# Side-chain substitutions at a nanobody interface

The target was the toxin co-regulated pilus biosynthesis protein Q C-terminal domain-containing protein from Burkholderiaceae.

Target sequence: MATRVTSHKTDAPDPQSSADTAVSFALVGGQSLETQLSGWAKQAGWAITWNTPDDWVVPHDYAYGTDFQSAVEKVFTQMAEDGADVRADIWKGNHSVVVDKAGVME

Starting nanobody, numbered sequentially along the chain: EVQLVESGGGLVQPGGSLTLSCAASGSLSSFDVIAWYRQAPGKKRELVAGITSDGSITYMDSVKGRFTISRDNAKNSVYLQMNSLRAEDTAVYYCAAMRKRRWFDKAYWGQGTLVTVSS

The predicted pose of the binder on its target:
């Protein structure tokens, strides 16, 4: 599976982002990926649901910019490059991200 | 795929000692890093000590000289000897086994063992 991110759109109005607070999304080396993405979601007014027992540790500080959706997409693109068994479904209208196993090894 | 089981946690007075154990269901030699993390209520999980496959050891600054990580390949186990315990060491301690990747290291976690340091 090359693609690990699916963005879902609805008829709901585009949500107002909290970017007016100059939020920057970064990962800190040495800490759990799940914990940090959950922190990103809280900061951006999004919900994230982590439905896999798998987790990853971030080995270095990384920067992802100021847009929550783009930052999440970049993280999961990098995870796909690593061959990780994980995907994210991004529900823009509901401000939700659902993280599941990708299911590439049935 | 691999299961890690921590043990050895408990209630101890300040200045006391505990030894934590982490037993693995699969060979620990297949992992690039074995580490102990801890998480206190309301805080982020933090690296306490790690040992790489080549034997290099790292400690967080606040535990240096008090904690010792070791491994026993014959028992497929890793240990954390904790001496001179302080109230700030109260946390759930997790064993982690990691495989390095380009971007994010794949981690396998135990369920944790509680260490409480209180008089």
């Amino acid at each position: 599976m090359a693609t690990r991110v699916t963005s879902h759109k609805t008829d709901a109005p585009d949500p107002q982002s909290s970017a007016d607070t100059a939020v920057s999304f970064a990962l800190v080396g040495g800490q759990s990926l799940e914990t940090q993405l959950s922190g990103w979601a809280k900061q951006a007014g999004w919900a994230i649901t982590w439905n896999t027992p798998d987790d990853w540790v971030v080995p270095h500080d990384y920067a992802y910019g100021t847009d929550f959706q783009s930052a999440v997409e970049k993280v999961f693109t990098q995870m796909a490059e690593d061959g990780a068994d994980v995907r994210a479904d991004i529900w823009k209208g509901n401000h939700s991200v659902v993280v599941d196993k990708a299911g590439v090894m049935e | 795929e691999v299961q890690l089981v921590e043990s050895g946690g408990g209630l101890v007075q300040p200045g006391g000692s505990l030894t934590l154990s982490c037993a693995a269901s699969g060979s620990l030699s297949s992992f690039d890093v074995i580490a102990w993390y801890r998480q206190a209520p309301g805080k982020k999980r933090e690296l306490v000590a790690g040992i790489t496959s080549d034997g290099s050891i790292t400690y967080m600054d606040s535990v240096k000289g008090r904690f010792t990580i070791s491994r026993d390949n014959a028992k497929n186990s890793v240990y954390l000897q904790m001496n001179s315990l302080r109230a700030e060491d109260t946390a759930v301690y997790y064993c982690a086994a990691m495989r390095k990747r380009r971007w994010f290291d794949k981690a396998y976690w135990g369920q944790g063992t509680l260490v409480t340091v209180s008089s």

All structures and outcomes described here were computational predictions, assessed at the interface, and none was measured.

## CDR3 along the target's strand and helix

The first trial put tyrosine in place of Asp105 in the binder's CDR3, and computed binding went up. Both residues made a backbone hydrogen bond with target Val57 and rested against Pro59, but tyrosine also lay against Val57. An aromatic ring probably suited this nonpolar patch better than a carboxylate. Framework Tyr37 gained a hydrogen bond to the backbone of target Gly30, and the variant became the working design.

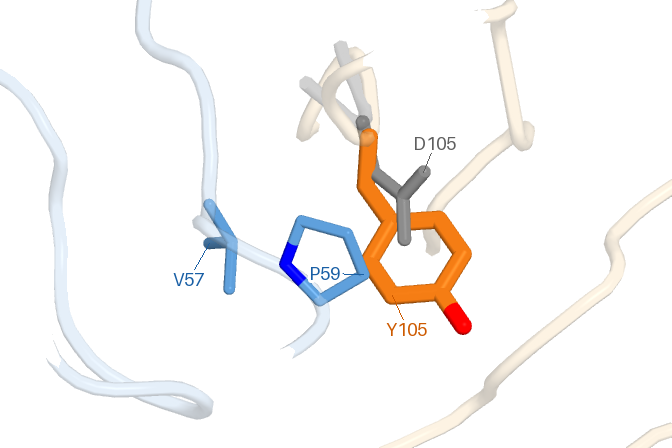
Tyrosine (orange) in place of Asp105 (gray), with target Val57 and Pro59 in blue. These views use one predicted model apiece and draw its polar contacts as dashes; a bond that most other predictions lack is treated as absent in the text.

With isoleucine in place of Trp103 and serine in place of Ala107, the nanobody was predicted to bind far worse. Isoleucine lost tryptophan's contacts with target Tyr62 and its hydrogen bond to helical Glu81. Serine added hydrogen bonds to the target strand, but framework Trp109 lost its own to Asp55. Neither substitution could be blamed alone, and neither was kept.

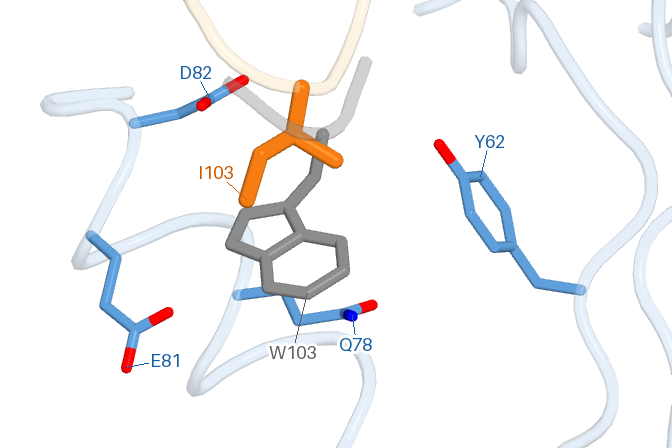
Isoleucine in place of Trp103, with target Tyr62, Gln78, Glu81 and Asp82.

Tyrosine in place of Arg101 left computed binding essentially unchanged. The ring stayed against target Asp82 and reached Trp56, while binder Phe104 lost contact with target Leu27. A positive charge at 101 seemed dispensable, and the working design stood.

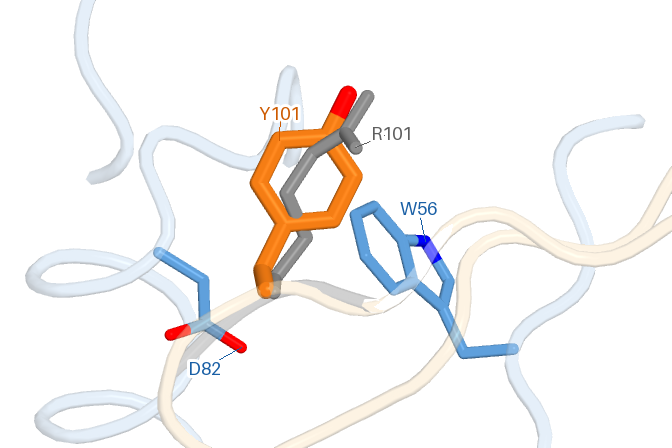
Tyrosine in place of Arg101, beside target Trp56 and Asp82.

Serine in place of Arg101, together with isoleucine in place of Ala107, came out ahead in the prediction. Serine still touched target Asp82. Isoleucine preserved the backbone hydrogen bond with target Asp55 and spread across Asp55, Trp56 and Val57. This fuller coverage of the strand was a plausible source of the gain, although the trial did not isolate it. Both substitutions were carried forward.

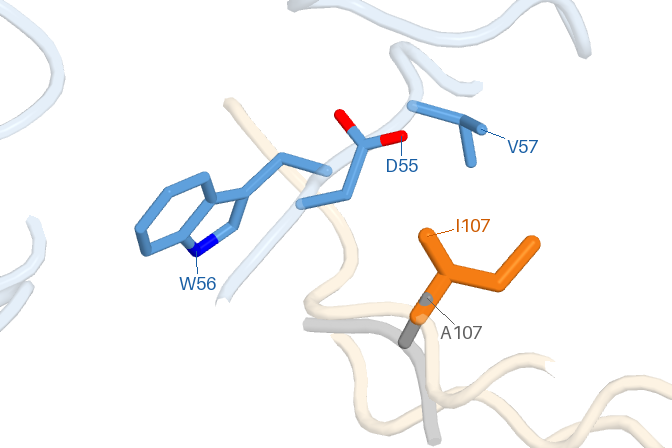
Isoleucine in place of Ala107, with target Asp55, Trp56 and Val57.

## The acidic helix and the neighbouring pocket

The next trial put alanine in place of Trp103, and the modelled interaction got weaker. The backbone hydrogen bond to target Asp82 survived, but a methyl group could not reproduce the indole's contact with Tyr62, Gln78 and Asp82 or its hydrogen bond to Glu81. The side chain apparently contributed, and tryptophan was retained.

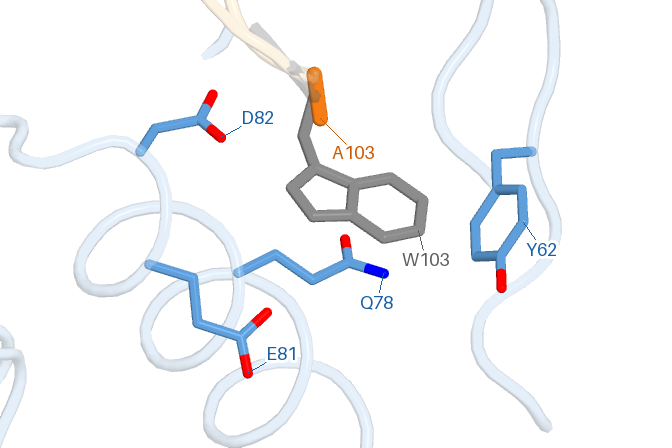
Alanine in place of Trp103, with target Tyr62, Gln78, Glu81 and Asp82.

A variant with arginine in place of Phe104 and alanine in place of Ile107 fell far behind in the prediction and was dropped. It could not be placed reliably on the target, so its contacts were unknown. Phe104 had occupied a pocket lined by target Leu27, Leu33, Trp56, Val58, Val75 and Met79, where burying a charge would probably be costly. Shortening residue 107 may have added to the loss.

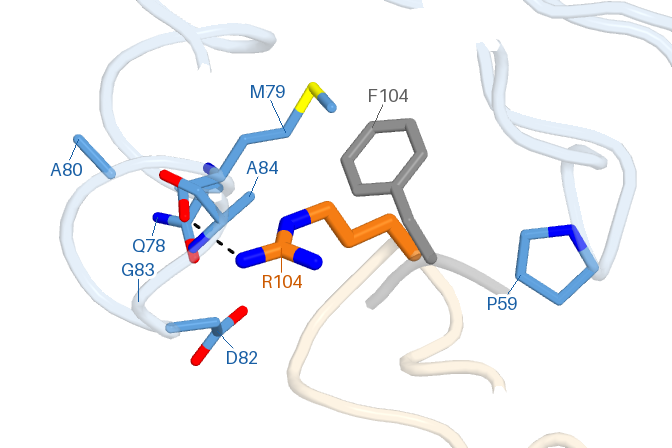
Arginine in place of Phe104, with target residues including Pro59, Gln78, Met79 and Asp82.

Arginine in place of Trp103 was predicted to bind about as well as the working design. It gave up target Tyr62 but formed salt bridges with Glu81 and Asp82, while binder Arg102 and Phe104 lost their backbone hydrogen bonds to Asp82. Charge pairing appeared to offset these losses, and the working design was left as it was.

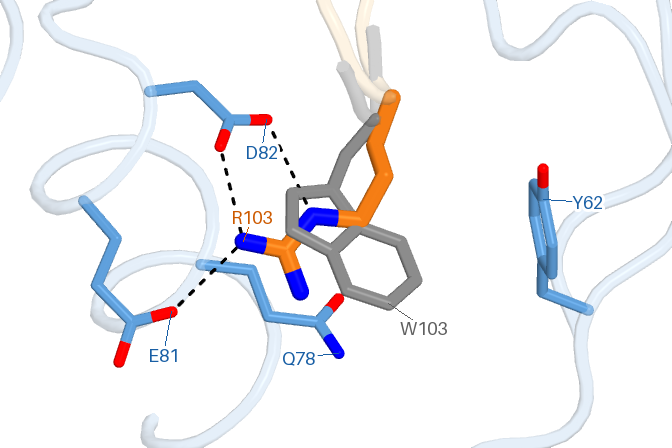
Arginine in place of Trp103, with target Tyr62, Gln78, Glu81 and Asp82.

## The strand edge and the core of CDR3

One trial combined isoleucine in place of Val33, threonine in place of Ile57, histidine in place of Tyr105 and leucine in place of Ile107, and computed binding went down sharply. Binder positions 33 and 57, in CDR1 and CDR2, made no lasting target contact before or after. His105 and Leu107 kept their backbone hydrogen bonds, but histidine no longer lay against target Val57, and leucine lost isoleucine's coverage of the strand. Side-chain shape may therefore have mattered beyond hydrophobicity, though the effects were not separable. None was kept.

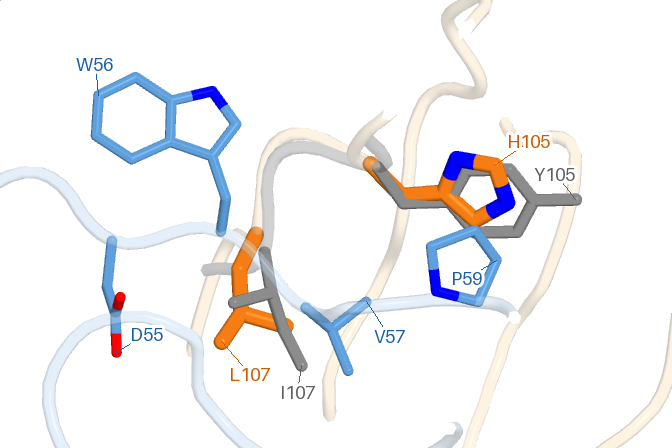
Histidine in place of Tyr105 and leucine in place of Ile107, with target Asp55, Trp56, Val57 and Pro59.

Glycine in place of Phe104 gave what was expected to be a far weaker binder, for which no dependable arrangement on the target emerged. This lone substitution removed the ring that had filled the hydrophobic pocket, suggesting that Phe104 anchored the loop. Glycine's flexibility may also have contributed, and phenylalanine stayed.

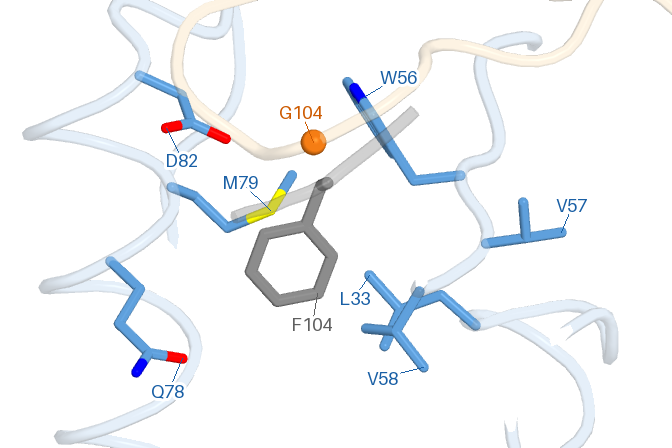
Glycine in place of Phe104, overlaid on the working design's bound position, with target residues including Leu33, Trp56, Val58 and Met79.

Phenylalanine in place of Met98, glutamine in place of Trp103, tryptophan in place of Phe104 and valine in place of Tyr105 together made the modelled interaction much weaker. Met98 had only grazed target Val57, whereas the others had engaged the helix, pocket and strand. Tryptophan may have been too bulky for the pocket, but the complex was too uncertain to show a cause. The set was discarded.

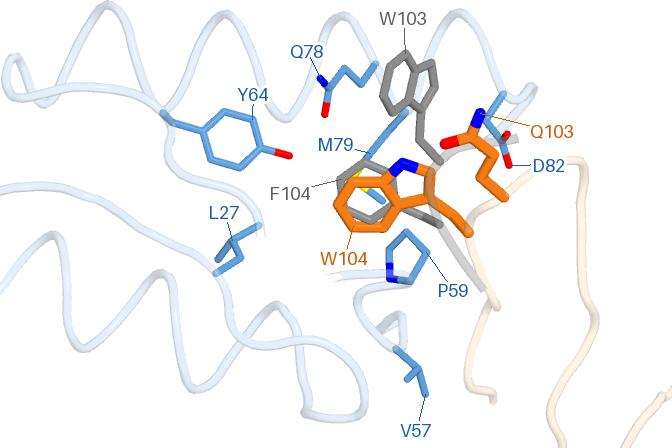
Tryptophan in place of Phe104 and glutamine in place of Trp103, with target residues including Leu27, Tyr64, Gln78 and Met79.

With lysine in place of Ser101 and histidine in place of Lys106, the design came out far behind in the prediction. Lys101 touched target Asp82 as serine had. His106 remained against target Trp56 but exchanged the salt bridge with Asp54 for a hydrogen bond, and binder Phe104 lost contact with target Leu27 and Leu33. Lost charge pairing and a looser pocket fit plausibly outweighed a new salt bridge from binder Arg102 to target Glu81. Neither substitution was retained.

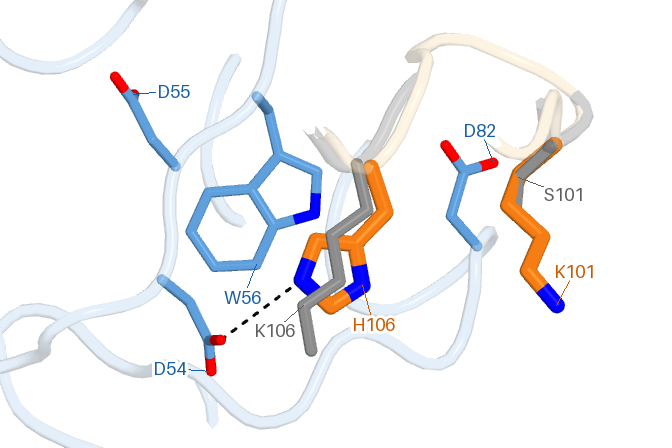
Histidine in place of Lys106 and lysine in place of Ser101, with target Asp54, Asp55, Trp56 and Asp82.

Another trial introduced glycine in place of Ser101, histidine in place of both Trp103 and Tyr105, and proline in place of Ile107, and the variant was predicted to bind much worse. His103 kept most of tryptophan's contacts and Gly101 only brushed target Asp82, while backbone pairing with target Val57 and Asp55 disappeared. The nanobody shifted, and its Phe104 lost target Leu33 and Trp56. Proline lacks an amide hydrogen and may have helped break the pairing. The working design stood.

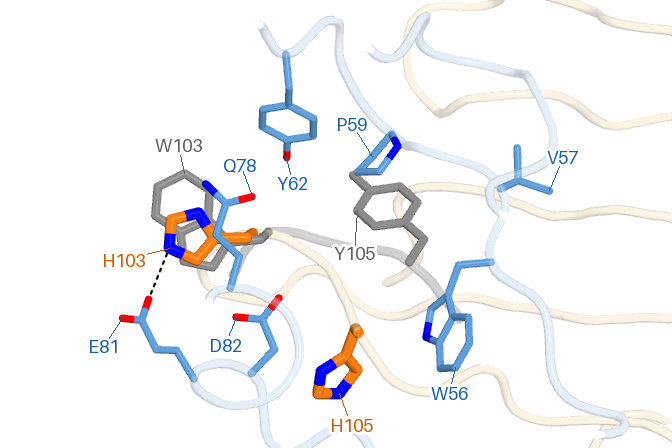
Histidine in place of both Trp103 and Tyr105, with target residues including Trp56, Val57, Tyr62 and Glu81.

## CDR1 and the contacts around the pocket

Leucine in place of Ile34, tyrosine in place of Trp103, phenylalanine in place of Tyr105 and alanine in place of Ile107 together lowered computed binding. Binder residue 34 had no persistent target contact in either form. Tyr103 still hydrogen-bonded to target Glu81 but lost Tyr62, while Phe105 and Ala107 kept their backbone pairing but no longer rested on target Val57. Thinner coverage of the strand was one possible cause, and the set was not adopted.

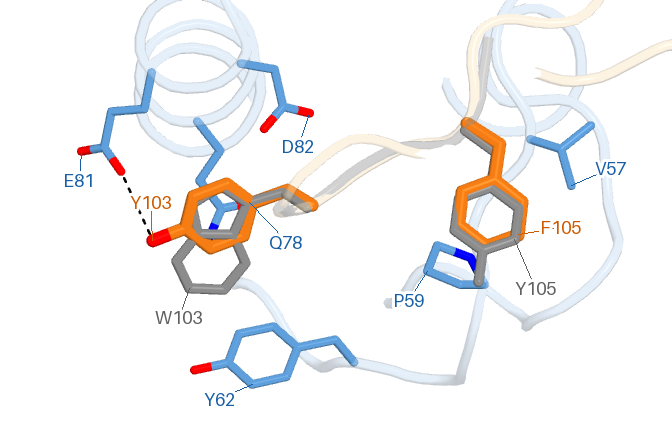
Tyrosine in place of Trp103 and phenylalanine in place of Tyr105, with target residues including Val57, Pro59, Tyr62 and Glu81.

With isoleucine in place of Val33, leucine in place of Ile34, and arginine in place of both Ser101 and Trp103, the modelled interaction got stronger. Arg103 again formed salt bridges with target Glu81 and Asp82, Arg101 only skimmed target Glu106, and neither CDR1 residue made a steady contact. Added positive charge may have suited this acidic surface, but Arg103 alone had made no clear difference, and the contacts did not fully explain the gain. All four substitutions entered the working design.

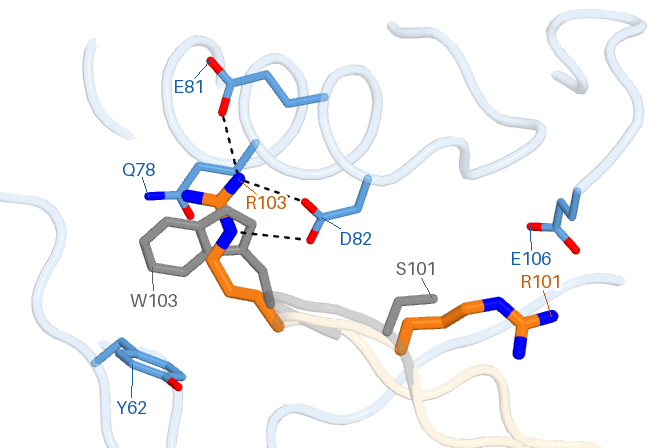
Arginine in place of both Trp103 and Ser101, with target Tyr62, Gln78, Glu81, Asp82 and Glu106.

A variant carrying valine in place of Tyr105 and phenylalanine in place of Lys106 was expected to be a much weaker binder and was set aside. In the working design, Lys106 formed salt bridges with target Asp54 and Glu106, and Tyr105 rested on Pro59. Phenylalanine could not supply that charge, which may explain part of the loss, but the variant's placement was too doubtful to assign contacts.

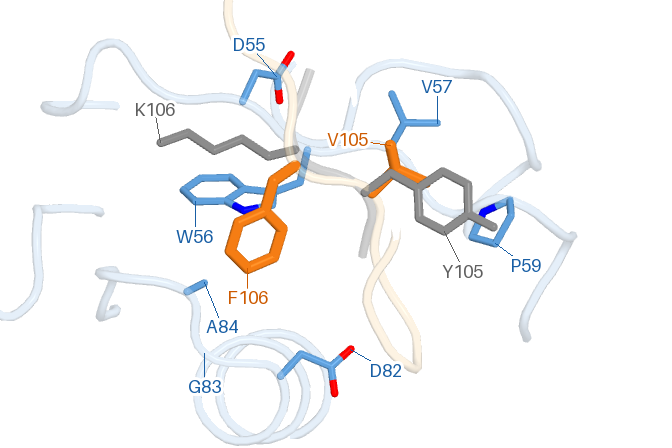
Phenylalanine in place of Lys106 and valine in place of Tyr105, with target residues including Asp55, Trp56, Val57 and Pro59.

Leucine in place of Phe104 sent computed binding down steeply. Leucine touched target Trp56, Met79 and Asp82 but did not reach Leu27, Leu33, Val58 or Val75, and binder Arg103 lost some of its hold on the helix. Hydrophobicity alone seemed insufficient without the ring's size and shape, and phenylalanine was kept.

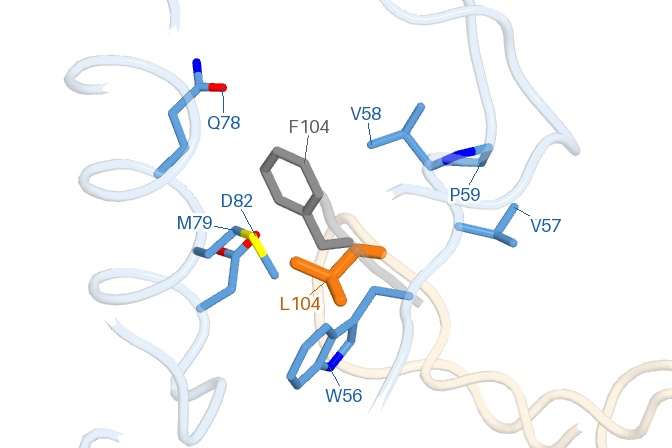
Leucine in place of Phe104, with target residues including Trp56, Val58, Met79 and Asp82.

## The interface as a whole

The best design overall carried Ile33, Leu34, Arg103, Tyr105 and Ile107, with position 101 back at its original arginine. It was predicted to bind far better than the starting nanobody, and its interface was modelled with confidence.

Final sequence: EVQLVESGGGLVQPGGSLTLSCAASGSLSSFDILAWYRQAPGKKRELVAGITSDGSITYMDSVKGRFTISRDNAKNSVYLQMNSLRAEDTAVYYCAAMRKRRRFYKIYWGQGTLVTVSS

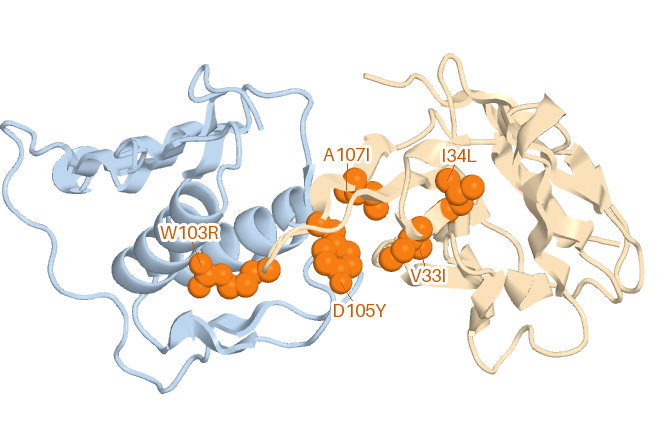
The final complex, with the target in pale blue, the binder in pale orange and side chains differing from the start as orange spheres.

The predictions favored an interface carried by binder positions 103 to 107. At its centre they favored phenylalanine at 104, filling the target's hydrophobic pocket. Along the target strand they favored intact backbone pairing, with tyrosine at 105 over Pro59 and isoleucine at 107 over Asp55 to Val57, and lysine at 106 facing Asp54 and Glu106, although 106 and 107 were only varied in combinations. Position 103 suited a large side chain able to bond to the acidic helix, either tryptophan or arginine. Position 101 appeared more tolerant, and the contribution of CDR1 remained unresolved.

The predictions argued most directly against shrinking residue 104 or trimming residue 103 to alanine. Less directly, from combined substitutions, they argued against charge or extra bulk at 104, losing the positive charge at 106, and residues at 105 or 107 that uncovered the strand or interrupted its backbone pairing.